User: Which surface of the Putative Se/S carrier protein-like domain-containing protein from Syntrophomonadaceae does this antibody Fv cover?

Target: MSNLIKAEKYALFTFNTTSHALKAEKVLKALGAEFLIVPTLREISSSCGLSVKLSWENIEKYYNDLLENKVPVEGVFRVEKEGKKNNITKIEMA

Starting design: VH: QVQLLESGAVLARPGTSVKISCKASGFKFTFHYMHWVKQRPGQGLEWIGGNDIQKDEKMYDPKFQGRVTITADTSTSTVFMELSSLRSEDTAVYYCARGYKTYFNYWGQGTLVTVSS VL: DIQMTQSPSSLSASVGDRVTITCKASQDIDKFLSWYQQKPEKAPKSLIYYTDLLQDGVPSRFSGSGSGTDYTLTISSLQPEDFATYYCLQGYSTPFTFGGGTKVEIK

Model: It covers a mostly helical face, where Ala30 and Leu31 form a nonpolar patch between Lys26 and Lys29 on one side and the largely acidic stretch from Glu57 to Asn69 on the other. Target residues have no prefix, H: and L: mark the heavy and light chains, and numbering is sequential along each. Every structure and change in binding here is computed, not measured. Each mutant is compared with its parent, the best design so far.

User: What happens with H:tyrosine 100 to phenylalanine and H:tyrosine 103 to arginine? Both tyrosines lie against Leu31, and H:Tyr100 also packs against and hydrogen-bonds to Asp65.

Model: Predicted binding is greatly reduced. H:Phe100 only grazes Ala30 and Leu31, while H:Arg103 keeps Leu31 and hydrogen-bonds to Asn69. Losing Asp65 or placing charge beside the nonpolar patch could be responsible.

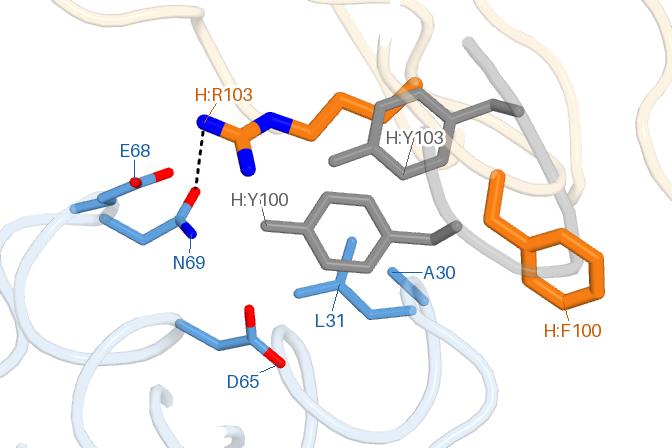
H:tyrosine 100 to phenylalanine and H:tyrosine 103 to arginine near Leu31, Asp65 and Asn69, with old side chains gray, new ones orange and target residues blue. Here and below, any dashes link polar atoms that lie close in one sampled model; some don't hold up in repeat predictions, and the text doesn't count them.

User: What about H:tyrosine 100 to valine with L:tyrosine 50 to glutamate? L:Tyr50 rests on Lys26, Lys29 and Ala30.

Model: This mutant scores far below the parent, and its placement on the target is uncertain. Removing both rings probably strips away too much packing.

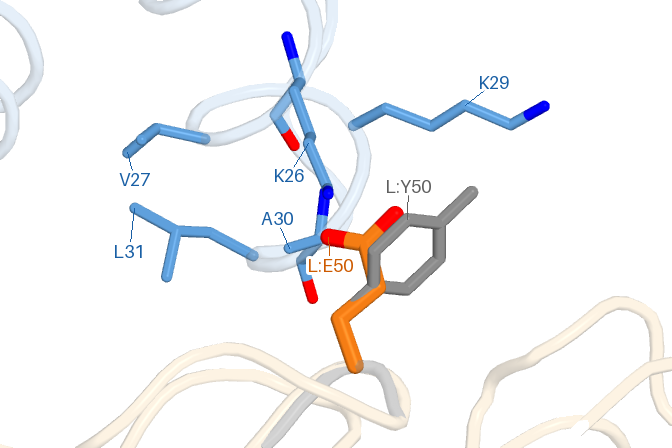
L:tyrosine 50 to glutamate, laid onto the earlier design's pose, near Lys26, Lys29 and Ala30.

User: And H:lysine 101 to methionine with L:phenylalanine 32 to glutamine? The lysine brushes Leu31, and the phenylalanine covers Lys29 and Ala30.

Model: The pair is computed to be very unfavorable, again without a reliable binding position. Losing the ring is a plausible cause, though neither edit is isolated.

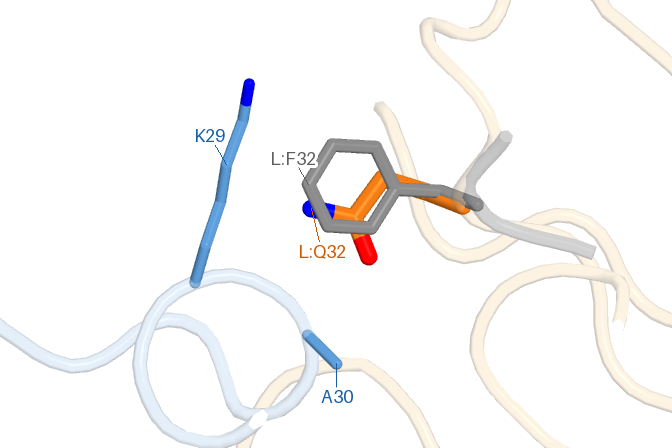
L:phenylalanine 32 to glutamine beside Lys29 and Ala30.

User: In CDR-H1, H:Lys28 forms a salt bridge with Glu60, and H:Phe31 packs against Glu60, Lys61 and Asn64. How do H:lysine 28 to aspartate and H:phenylalanine 31 to tryptophan fare?

Model: Predicted binding is reduced. H:Trp31 keeps that packing and adds a backbone hydrogen bond to Lys61, but H:Asp28 has no lasting partner. Swapping a salt bridge for like charges near Glu60 may be the cost.

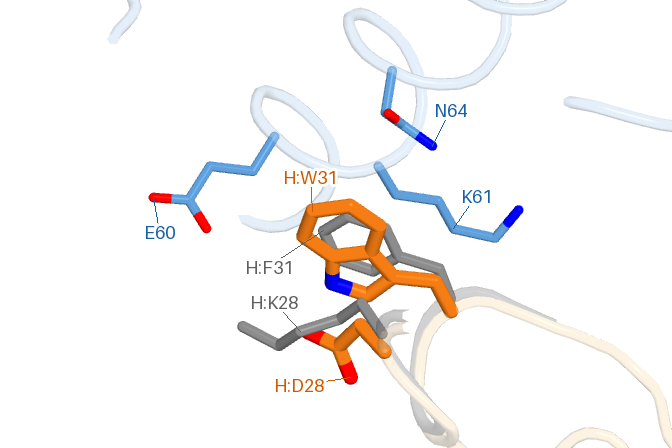
H:lysine 28 to aspartate and H:phenylalanine 31 to tryptophan near Glu60, Lys61 and Asn64.

User: H:Gln54 in CDR-H2 just reaches Glu57 and Lys61. What of H:glutamine 54 to lysine, with H:tyrosine 103 to leucine over Leu31?

Model: Predicted binding is essentially unchanged, so the parent stays. H:Lys54 only brushes Glu57, and H:Leu103 skims Leu31. New hydrogen bonds, from the H:Phe31 backbone to Lys61 and from H:Tyr100 to Glu68, may offset the lighter packing.

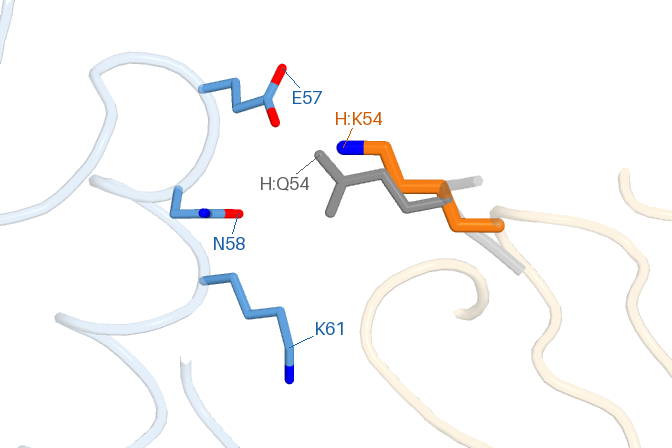
H:glutamine 54 to lysine near Glu57, Asn58 and Lys61.

User: Back at the residues facing Glu60, what do H:lysine 28 to tyrosine and H:phenylalanine 31 to alanine do?

Model: They score far below the parent, with no dependable model of the complex. Giving up the salt bridge and the ring's packing together probably leaves this edge poorly anchored.

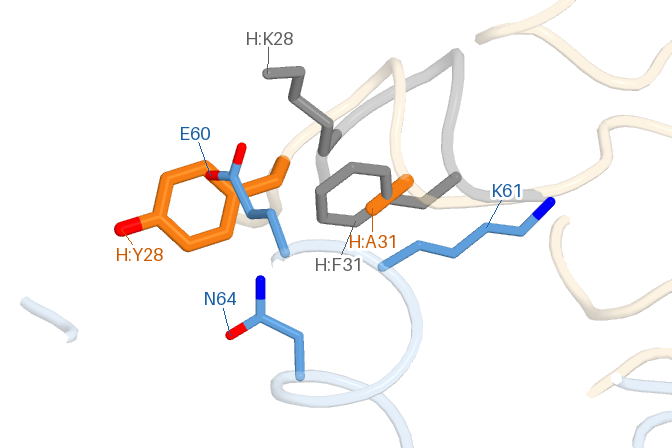
H:lysine 28 to tyrosine and H:phenylalanine 31 to alanine near Glu60, Lys61 and Asn64.

User: And H:phenylalanine 31 to arginine alone, replacing the ring on Glu60, Lys61 and Asn64?

Model: That is computed to be unfavorable. H:Arg31 gains a salt bridge with Glu60 and a backbone hydrogen bond to Lys61, and still rests on Asn64. An exposed charge pair apparently cannot replace a ring's broad packing.

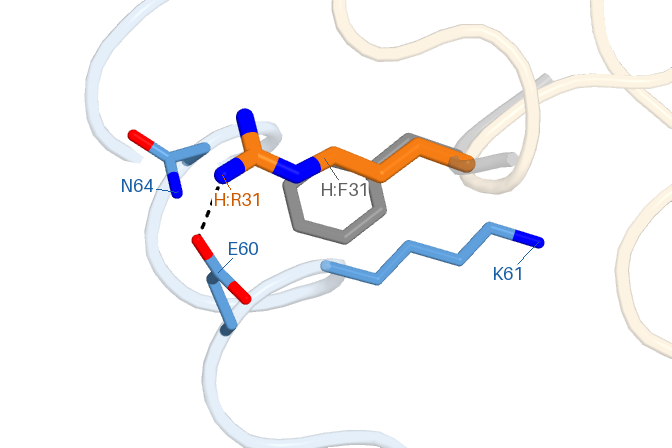
H:phenylalanine 31 to arginine beside Glu60, Lys61 and Asn64.

User: How about H:glutamine 54 to arginine, given the glutamine's faint contact with Glu57 and Lys61?

Model: Predicted binding is improved, and this becomes the parent. H:Arg54 hydrogen-bonds to Asn58 and the Glu57 backbone, while the H:Phe31 backbone bonds to Lys61. Lysine made neither bond from position 54, so arginine's reach and branched donor group probably matter more than charge alone.

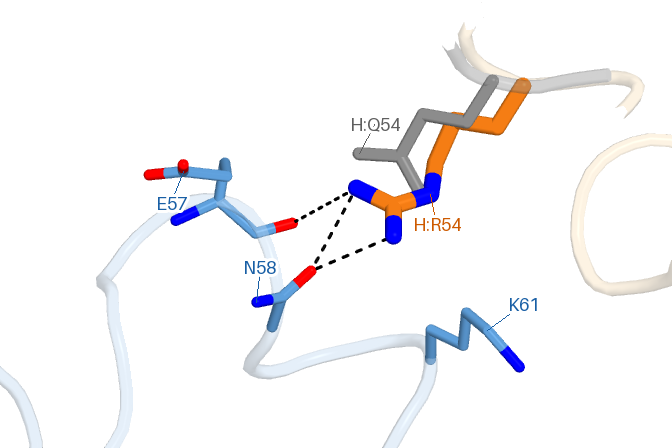
H:glutamine 54 to arginine near Glu57, Asn58 and Lys61.

User: The framework residue L:Tyr49 touches Ala30 and hydrogen-bonds to Asn69. What does L:tyrosine 49 to phenylalanine do?

Model: It scores level with the parent and is not kept. The ring stays on Ala30 without the Asn69 bond, suggesting that the hydroxyl adds little.

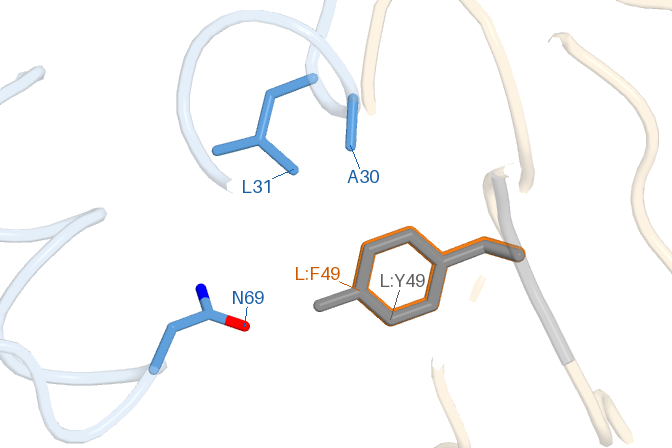
L:tyrosine 49 to phenylalanine near Ala30, Leu31 and Asn69.

User: What about H:histidine 32 to tyrosine with H:tyrosine 103 to methionine? The histidine grazes Glu68, and the tyrosine sits on Leu31.

Model: This mutant scores above the parent, and both edits carry forward. H:Tyr32 hydrogen-bonds to Asn64 and Glu68. H:Met103 only skims Leu31, which L:Tyr49 now packs against. Tyrosine's longer reach is a likely contributor, but the edits cannot be credited separately.

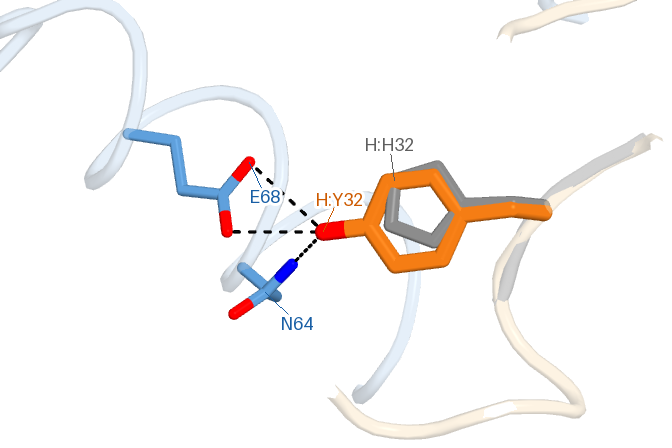
H:histidine 32 to tyrosine beside Asn64 and Glu68.

User: And L:phenylalanine 32 to tyrosine, at the ring covering Lys29 and Ala30?

Model: Predicted binding is about unchanged, and the parent stands. L:Tyr32 keeps Ala30 and hydrogen-bonds to the Lys29 backbone, but L:Asp30 loses its salt bridge with Lys29. The gain and loss may cancel.

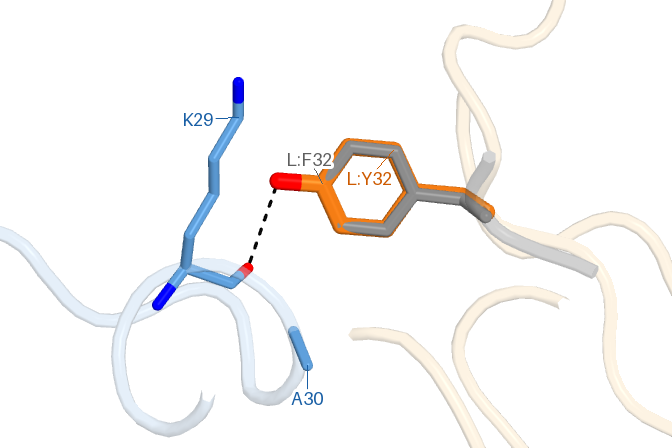
L:phenylalanine 32 to tyrosine beside Lys29 and Ala30.

User: What follows from H:tyrosine 100 to isoleucine, where the tyrosine spans Leu31 and Asp65?

Model: Predicted binding is sharply reduced. H:Ile100 holds only Leu31. H:Arg98 gains a salt bridge with Glu68, but H:Thr102 loses its hydrogen bond to the Ala30 backbone, and L:Asp30 and L:Phe32 let go of Lys29. A short, branched side chain seems to unsettle the neighboring loops.

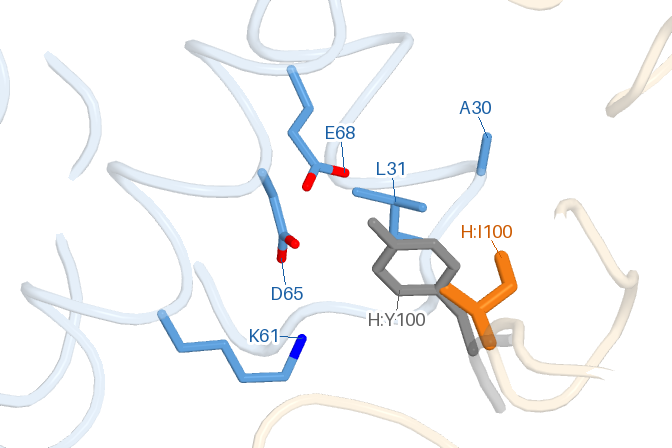
H:tyrosine 100 to isoleucine near Ala30, Leu31, Asp65 and Glu68.

User: Suppose we take H:tyrosine 32 to histidine with L:leucine 53 to tryptophan? The tyrosine bonds to Asn64 and Glu68, and the leucine lies along Lys26.

Model: Together they are computed to be strongly unfavorable. H:His32 merely brushes Glu68, L:Trp53 covers Lys26 and Val27, and L:Tyr49 leaves Leu31. The lost hydrogen bonds probably hurt, and tryptophan's bulk may too.

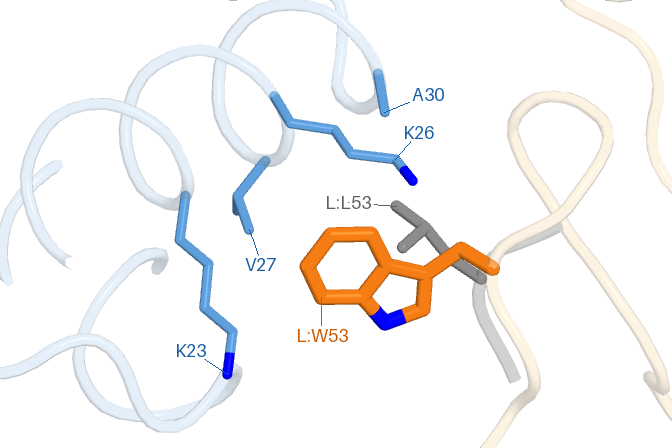
L:leucine 53 to tryptophan near Lys26, Val27 and Ala30.

User: H:Arg98 has only slight contact with Glu68. How does H:arginine 98 to serine do with L:leucine 53 to aspartate, facing Lys26?

Model: The mutant scores far below the parent. L:Asp53 forms a salt bridge with Lys26, but H:Ser98 has no steady contact, and packing is lost between H:Tyr100 and Asp65 and between L:Tyr49 and Leu31. Either original residue might support the rings nearby.

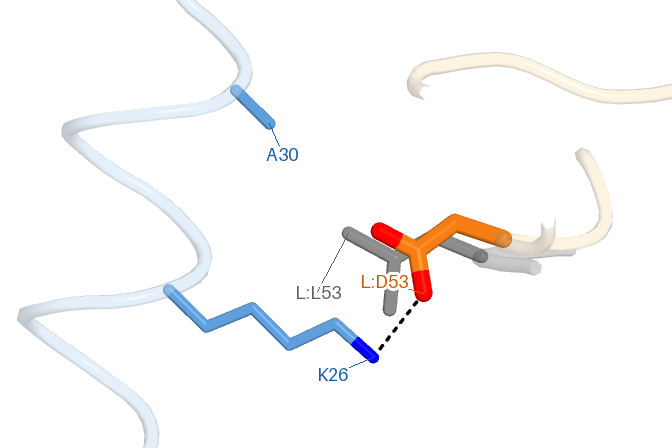
L:leucine 53 to aspartate near Lys26 and Ala30.

User: What about H:tyrosine 100 to phenylalanine with L:tyrosine 49 to phenylalanine? H:Tyr100 packs on Leu31 and Asp65 and bonds to Asp65, while L:Tyr49 covers Ala30 and Leu31 and bonds to Asn69.

Model: Predicted binding is improved, and both edits are kept. The rings retain their packing without those hydrogen bonds, perhaps avoiding the cost of burying hydroxyls, though the contacts alone do not explain the gain. H:Phe100 lost Asp65 in the earlier mutant containing H:Arg103, so its effect seems to depend on its neighbors.

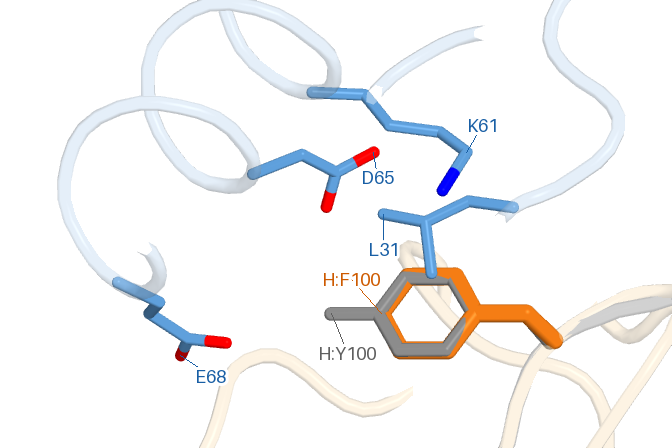
H:tyrosine 100 to phenylalanine near Leu31, Lys61, Asp65 and Glu68.

User: Which design is best overall, and what does this target want?

Model: That last mutant, with H:Tyr32, H:Arg54, H:Phe100, H:Met103 and L:Phe49, scores far above the start and has a confidently predicted interface.

Final design: VH: QVQLLESGAVLARPGTSVKISCKASGFKFTFYYMHWVKQRPGQGLEWIGGNDIRKDEKMYDPKFQGRVTITADTSTSTVFMELSSLRSEDTAVYYCARGFKTMFNYWGQGTLVTVSS VL: DIQMTQSPSSLSASVGDRVTITCKASQDIDKFLSWYQQKPEKAPKSLIFYTDLLQDGVPSRFSGSGSGTDYTLTISSLQPEDFATYYCLQGYSTPFTFGGGTKVEIK

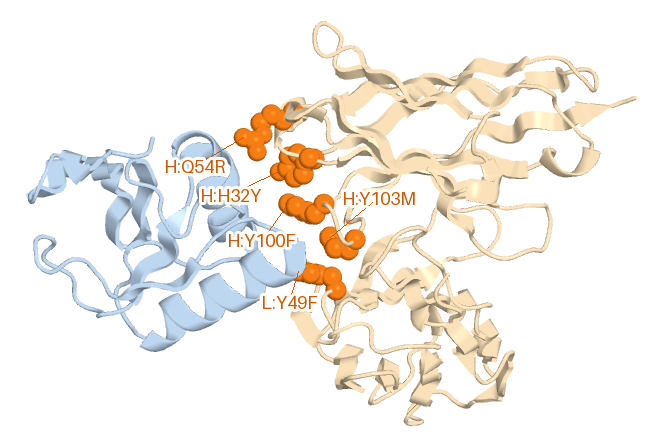
The whole final complex, with the target pale blue, the binder pale orange and side chains that differ from the start as orange spheres.

The predictions favor aromatic rings around Ala30 and Leu31, from H:Phe100, L:Phe32, L:Phe49 and L:Tyr50, with H:Thr102 bonding to the Ala30 backbone. On the acidic side, they favor the H:Phe31 ring over Glu60, Lys61 and Asn64, flanked by long hydrogen-bond donors: H:Arg54 for Glu57 and Asn58, and H:Tyr32 for Asn64 and Glu68. The best design also keeps L:Leu53 along Lys26, with L:Asp52 and L:Asp56 pairing with Lys26 and Lys70.

They argue against a small, branched side chain at H:100 and against trading the H:Phe31 ring for a salt bridge. On the weaker evidence of paired edits, they also disfavor removing the rings at L:32 and L:50, placing acid at H:28, or replacing H:Arg98 and L:Leu53.